Editing a minibinder against a PRD domain protein

The target is a PRD domain protein (TIGR03582 family) from Dielma fastidiosa.

Target sequence: MKLKYLDTILNNSDVSAEVSEEIVRCMKQVDEKLKQLKIEFSDENAEMVFTNHLVALTKRILSKEFIPDLDDSLMEGVSLQAMQLSEELVKDLFESHGCEVNKSELFLVATHIQLYLENRKDGKNNE

Starting binder: SNEDLFYFFKTLVDFFKARGDKENAIKVVEEMKRILKENPDKDEEFNIEMLDFLDDLLEELKSQ

Predicted starting complex, target first:
């Protein structure tokens, strides 16, 4: 995740300075987890879209207003690895704000991770 | 908001369509219809236009 996108996203947002500062803090924590998980987007557009999504997710966590529960059969559209990485990436974001981990929100994050897994440059898929 | 919800579901439909996963793209459209019928927007015109759009999209996906 490129933290430089945060300034642009937040300047175009209608959030208060206090909320903006909290979002920045949260995104730095998520960025550290991305590095730990070795998730590196090679496509700048995909990275920007993902960053924008994480900001939107953080706003929903801060307001405690989540997307509707989705049918479980949709979760089969992403790999178990994508779902596990999604949870590892954002679980603490939920819990540090007094929220239970939301499965539908995890699934949304997982769609971005699934695209990353499919497009990653590392040819060691056969290991 | 319902606009955010629509954008979210459109993103999912595009995700599954790009992968050739017609079946899950159809499920996403059907799920959006269910959610909107169960939790309609206070703007009735939005509800009507959105359901019409989703019906058209569903027919397109099923005809492929």
């Amino acid at each position: 995740m490129k933290l430089k996108y945060l300034d642009t996203i937040l300047n175009n947002s209608d959030v208060s300075a206090e909320v903006s500062e909290e979002i920045v803090r949260c995104m730095k924590q998520v960025d550290e987890k991305l590095k730990q998980l070795k998730i590196e987007f090679s496509d700048e557009n995909a990275e920007m879209v993902f960053t924008n999504h994480l900001v939107a997710l953080t706003k929903r966590i801060l307001s405690k207003e989540f997307i509707p529960d989705l049918d479980d059969s949709l979760m089969e559209g992403v790999s178990l690895q994508a779902m596990q990485l999604s949870e590892e990436l954002v679980k603490d974001l939920f819990e540090s704000h007094g929220c239970e981990v939301n499965k539908s929100e995890l699934f949304l994050v997982a769609t971005h991770i699934q695209l990353y897994l499919e497009n990653r440059k590392d040819g060691k898929n056969n290991e | 908001s319902n606009e955010d919800l629509f954008y979210f579901f459109k993103t999912l439909v595009d995700f599954f369509k790009a992968r050739g996963d017609k079946e899950n793209a159809i499920k996403v459209v059907e799920e959006m219809k269910r959610i909107l019928k169960e939790n309609p927007d206070k703007d009735e015109e939005f509800n009507i236009e959105m359901l019409d759009f989703l019906d058209d999209l569903l027919e397109e996906l099923k005809s492929q």

Every structure and binding outcome here is a computed prediction, and nothing has been measured.

Step 1. A quick pass on binder edits F8M and K27H: together they seem to help predicted binding greatly. On helix 1, M8 touches the same target residues as the phenylalanine: I67, L70 and L108. On helix 2, K27 only grazes target S73 and L74, whereas H27 hydrogen-bonds to D71 and S73 and rests against D71 and L74. Binder D4 also gains a salt bridge to target R60, and binder R34 a hydrogen bond to the target's D69 backbone, while binder F9 leaves target L70. This step cannot divide the credit, and both edits enter the current lead.

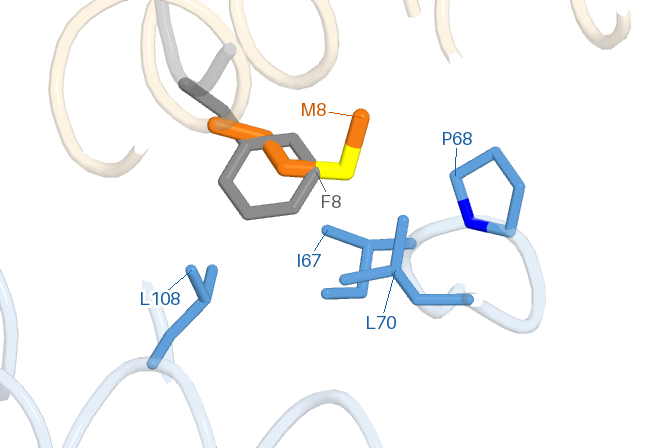
F8M beside target I67, P68, L70 and L108, with the old side chain gray, the new one orange and target residues blue. Each close-up shows one of several predicted models, with close polar atoms joined by dashes; only those that persist from model to model count as bonds in the text.

Step 2. Consider D4R with L12P, which tends to worsen modelled binding. Binder position 4 exchanges its salt bridge with target R60 for a positive charge close to target K59. P12 still reaches target F107 but trades L108 for T111. Charge repulsion and proline's tendency to disrupt a helix are both plausible causes. Neither edit is kept.

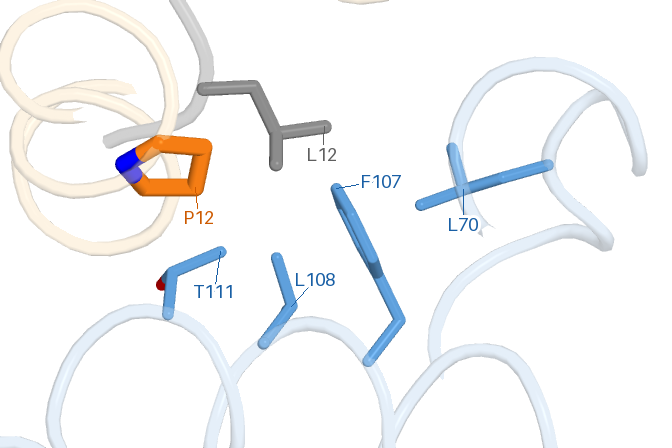
L12P with target L70, F107, L108 and T111.

Step 3. Entry for F15V with E31V: a large predicted regression from the current lead. In the lead, binder F15 nestles among target V78, T111, Q114 and L115, and binder E31, on helix 2, hydrogen-bonds to the target's D71 backbone. The variant cannot be placed reliably, so its contacts are unknown. Valine presumably lacks the reach of the ring, and its side chain cannot hydrogen-bond. Both edits are dropped.

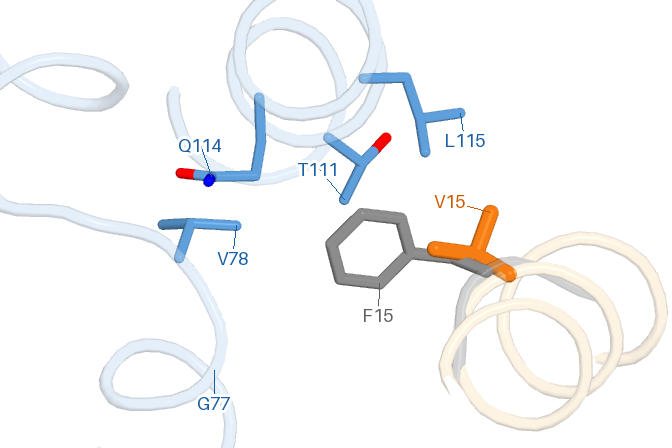
F15V, with the variant laid onto the earlier pose, near target G77, V78, T111, Q114 and L115.

Step 4. For the F16Y variant, the computed verdict is strongly detrimental. Binder F16, on helix 1, lies against target G77 and F107. Tyrosine keeps G77, touches target L74 and hydrogen-bonds to its backbone, but leaves F107. Binder R34 also loses its backbone bond. Accommodating the hydroxyl may shift the ring at a cost the new bond cannot repay. F16 stays.

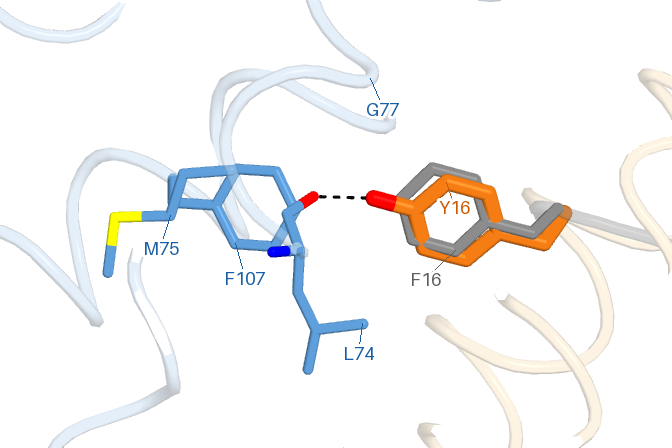
F16Y among target L74, M75, G77 and F107.

Step 5. A quick pass on L12V and R19Q: the pair seems to hurt predicted binding. Binder L12 spans target F107 and L108, while the shorter valine reaches only F107. Farther along helix 1, Q19 replaces arginine's salt bridge to target E118 with a hydrogen bond. Reduced hydrophobic coverage is a likely contributor, although the two effects are not separated. The lead is unchanged.

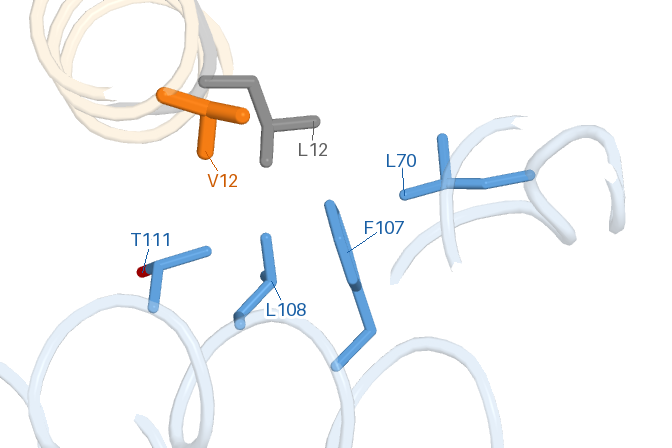
L12V with target L70, F107, L108 and T111.

Step 6. Consider F15I with F16L, which sharply worsens modelled binding. I15 meets target Q114 and E118, giving up the ring's contacts with V78, T111 and L115. L16 loses target F107 and only brushes G77. The binder shifts, and its D4, L5 and M8 find different partners. The neighboring phenylalanines may set how helix 1 sits in a way these smaller side chains cannot. Both rings are retained.

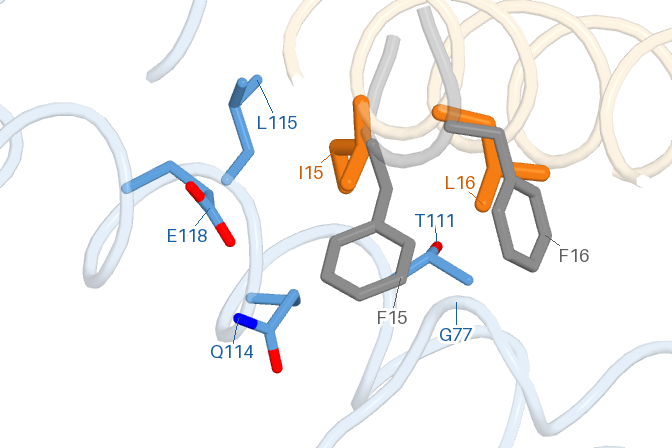
F15I and F16L, with the old binder laid onto the new pose, near target G77, T111, Q114, L115 and E118.

Step 7. Entry for D4A: a predicted regression from the current lead. Binder D4 lies against target R60 and pairs with its charge, whereas alanine makes no lasting contact with the target. No other contact changes, which suggests that the acidic group near the start of helix 1 is useful in itself. D4 stays.

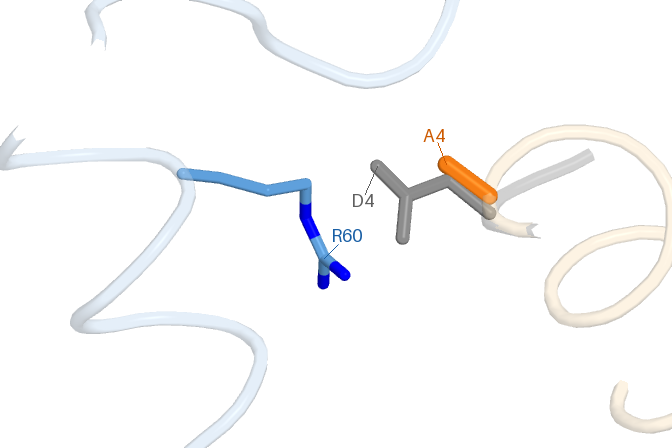
D4A beside target R60.

Step 8. For the L5Y and M8I variant, the computed verdict is detrimental. Y5 keeps leucine's contact with target P68, adds I67 and hydrogen-bonds to the F66 backbone. I8, however, holds only target L108, losing I67 and L70, and binder D4 separates from target R60. Isoleucine, branched close to the backbone, may be unable to stretch across this hydrophobic patch as methionine does. Neither edit goes forward.

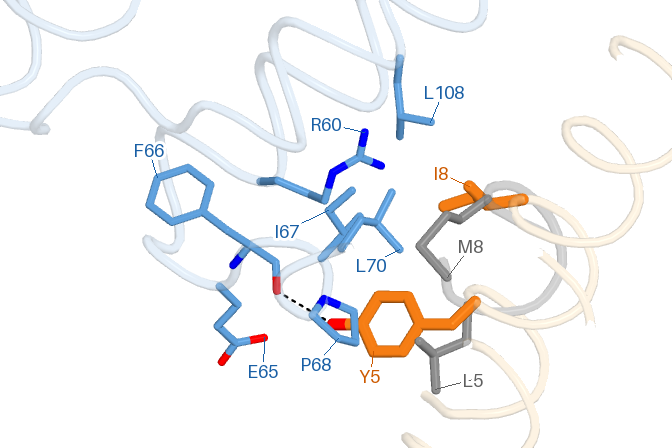
M8I and L5Y with target R60, E65, F66, I67, P68, L70 and L108.

Step 9. A quick pass on D4W and F15N: they seem to hurt predicted binding badly. W4 loses the salt bridge to target R60 and finds no stable partner despite its size. N15 merely skims target L115, where phenylalanine also covers V78, T111 and Q114. A small polar amide is probably a poor match for this partly hydrophobic surface, though the lost charge pair may share the blame. Both edits are discarded.

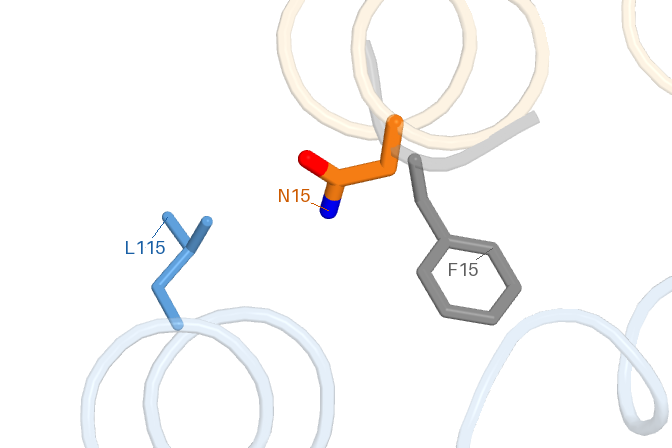
F15N, with the old binder laid onto the new pose, beside target L115.

Step 10. Consider R19M with L58I, which tends to improve modelled binding. M19 gives up the salt bridge to target E118 and instead lies along Q114 and E118. Exposed salt bridges compete with water, so a snug fit against those side chains may be worth more here. Binder position 58, on helix 3, has no persistent target contact before or after, but an effect through the fold cannot be excluded. Both edits join the current lead.

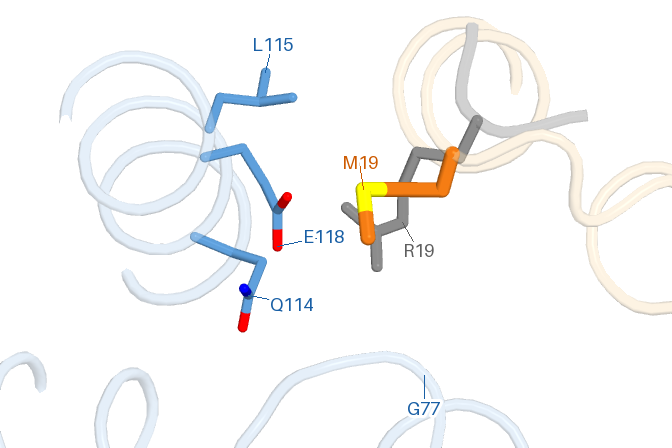
R19M with target G77, Q114, L115 and E118.

Step 11. Entry for T11Y: essentially no predicted change from the current lead. Binder T11, on helix 1, touches target L108. Tyrosine instead hydrogen-bonds to target T111 and leans on T111 and H112. Meanwhile binder D4 loses its salt bridge to target R60, and binder M8 loses target L70. The gains and losses appear to cancel, and the edit is not adopted.

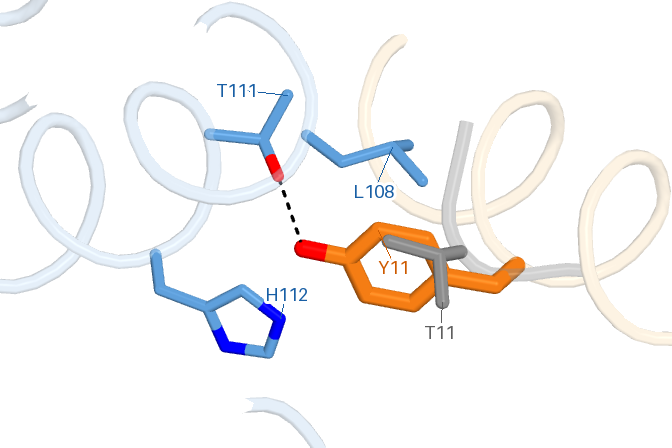
T11Y beside target L108, T111 and H112.

Step 12. For the M8F variant, the computed verdict is strongly detrimental. Restoring the starting phenylalanine keeps target I67 and L108 but exchanges L70 for R60, and binder D4 loses its pairing with that arginine. The rigid ring may crowd R60 where flexible methionine leaves room. This reversal isolates one edit from step 1 and supports a contribution from M8 itself, which stays.

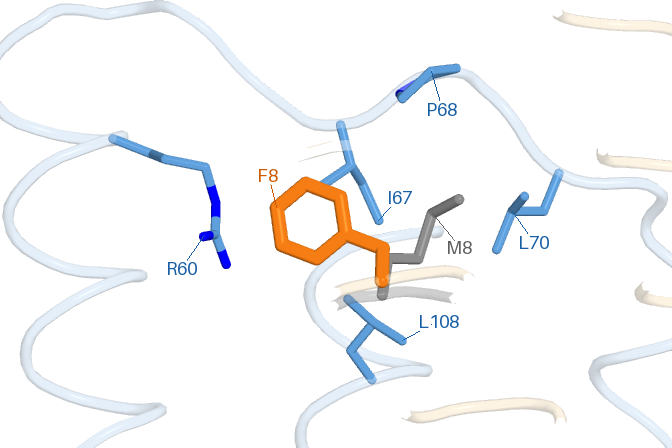
M8F with target R60, I67, P68, L70 and L108.

Step 13. A quick pass on D4E and H27V: the pair seems to hurt predicted binding severely. E4 still touches target R60 but forms no salt bridge, suggesting that length matters as well as charge. V27 keeps target L74 but cannot make histidine's hydrogen bonds to D71 and S73. Binder E31 and R34 also lose their bonds to the target backbone, so polar contacts suffer on both helices. The lead stands.

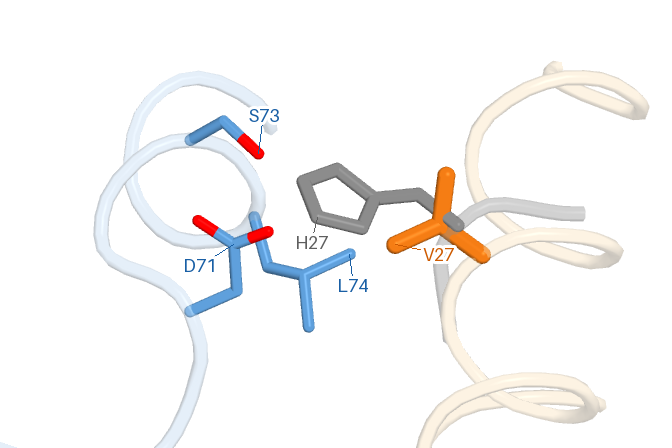
H27V beside target D71, S73 and L74.

Step 14. Consider M19T with H27V, which greatly worsens modelled binding. The short T19 loses methionine's fit along target Q114 and E118, and scarcely reaches L115 and E118. V27 again retains only target L74, and binder R34 again loses its backbone bond. The repeated pattern points toward a need for H27, although valine is not tested alone in either step. Neither edit is kept.

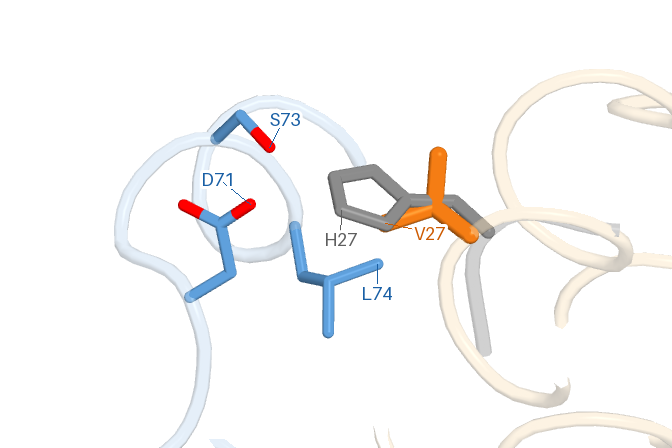
H27V with target D71, S73 and L74.

Step 15. Entry for T11H: a predicted improvement on the current lead. Histidine exchanges threonine's contact with target L108 for a hydrogen bond to T111 and a contact with H112. Tyrosine finds the same partners in step 11, but here the salt bridge from binder D4 and the contact between binder M8 and target L70 both survive. The smaller ring seems to add its bond without disturbing its neighbors. H11 enters the lead.

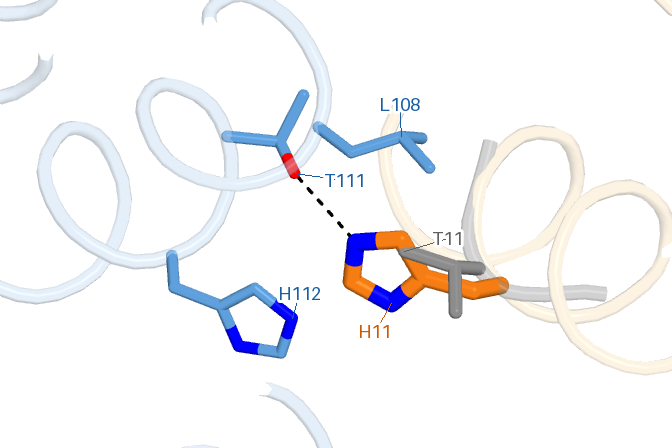
T11H beside target L108, T111 and H112.

Step 16. For the E31H and I35H variant, the computed verdict is detrimental. On helix 2, H35 touches target P68 just as isoleucine does. H31 removes the like-charge approach to target D71, but also gives up the hydrogen bond to that residue's backbone and settles against L70. Binder R34 loses its bond to the target's D69 backbone too. The hold on this loop may matter more than relief from repulsion. Both edits are dropped.

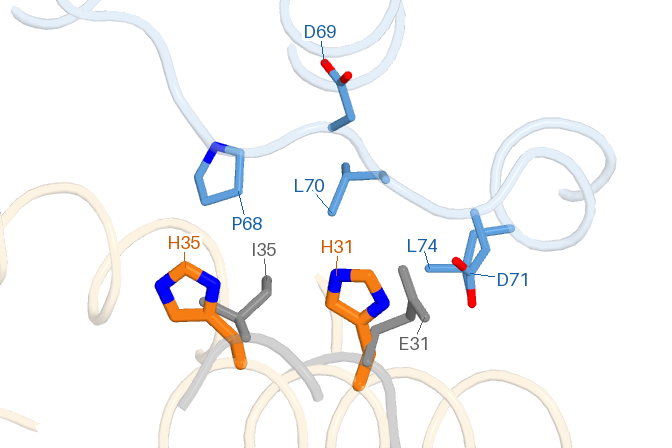
E31H and I35H with target P68, D69, L70, D71 and L74.

Step 17. A quick pass on F16Y and E31H: they seem to hurt predicted binding greatly. Y16 hydrogen-bonds to the target backbone at L74 and G77 but leaves F107, while H31 moves from target D71 to L70 and L74. Binder R34 swaps its backbone bond for a salt bridge with target D71, and binder H27 loses its bond to target S73. F16Y is costly alone, so it may account for much of the decline. The lead is unchanged.

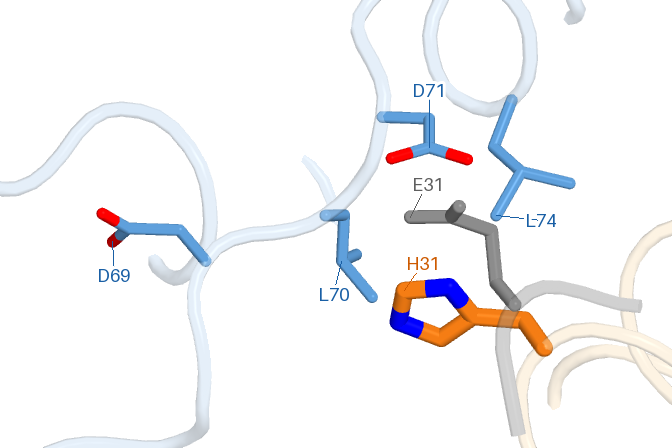
E31H among target D69, L70, D71 and L74.

Step 18. Consider D4A with E31H, which leaves modelled binding far worse. A4 loses the salt bridge to target R60. In place of glutamate's backbone bond, H31 hydrogen-bonds to target D71 and the D69 backbone and touches L70. Binder R34 again switches from the target's D69 backbone to D71. Beyond the known cost of D4A, the contacts do not clearly explain the size of the drop. Neither edit goes forward.

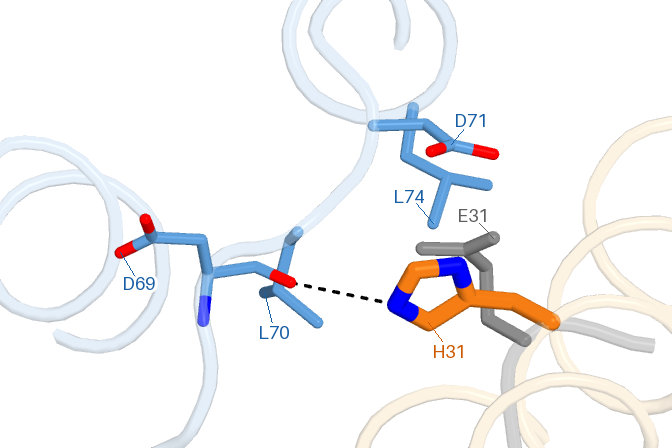
E31H with target D69, L70, D71 and L74.

Step 19. Entry for L12A with F16Y: a large predicted regression from the current lead. Alanine hardly reaches target F107 and L108, which leucine covers. Binder M8 moves from target L70 toward H53 and R60, and binder D4 loses its salt bridge. Y16 bonds to the target's L74 backbone and this time keeps both G77 and F107, so retaining F107 is not enough to rescue this pair. Both edits are discarded.

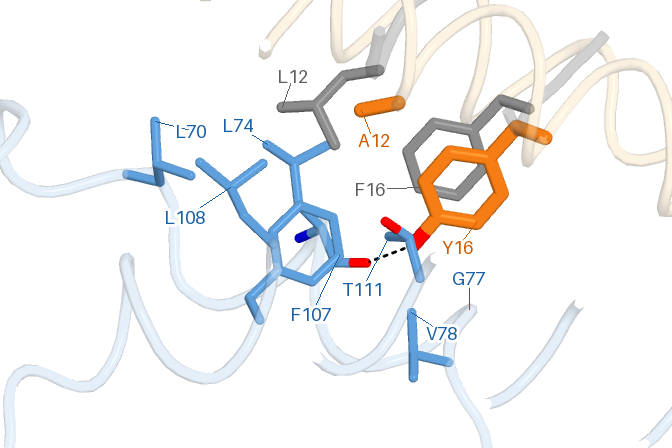
F16Y and L12A with target L70, L74, G77, V78, F107, L108 and T111.

The best design overall is the lead from step 15. It carries F8M, T11H, R19M, K27H and L58I, has a confidently modelled interface, and is predicted to bind far better than the start.

Final binder: SNEDLFYMFKHLVDFFKAMGDKENAIHVVEEMKRILKENPDKDEEFNIEMLDFLDDLIEELKSQ

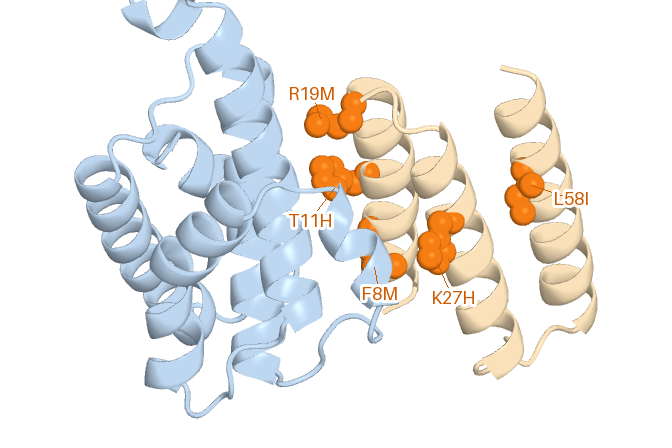
The final complex, with the target pale blue, the binder pale orange and side chains that differ from the start as orange spheres.

The predictions favor a hydrophobic face on binder helix 1. Position 8 suits a flexible methionine spanning target I67, L70 and L108, and position 12 a leucine covering target F107 and L108. Phenylalanine is preferred at 15, against target V78, T111, Q114 and L115, and at 16, against target G77 and F107. Methionine at 19 extends this face along target Q114 and E118.

Around that face they favor closely fitted polar groups: binder D4 paired with target R60, binder H11 bonded to target T111, and binder H27 bonded to target D71 and S73. Binder E31 and R34 hold the target's loop backbone at D71 and D69, while binder L5 and I35 rest on target P68. Single edits support the choices at binder positions 4, 8, 11 and 16, while the others rest on paired edits or contacts alone.

The predictions argue against phenylalanine at binder position 8, tyrosine at 16 and replacing the aspartate at 4. With less certainty, they disfavor isoleucine at 8, smaller side chains at 12 and 15, proline within helix 1, valine at 27 and histidine at 31. An added hydrogen bond is no assurance of better predicted binding, and it seems most useful when the surrounding contacts stay intact.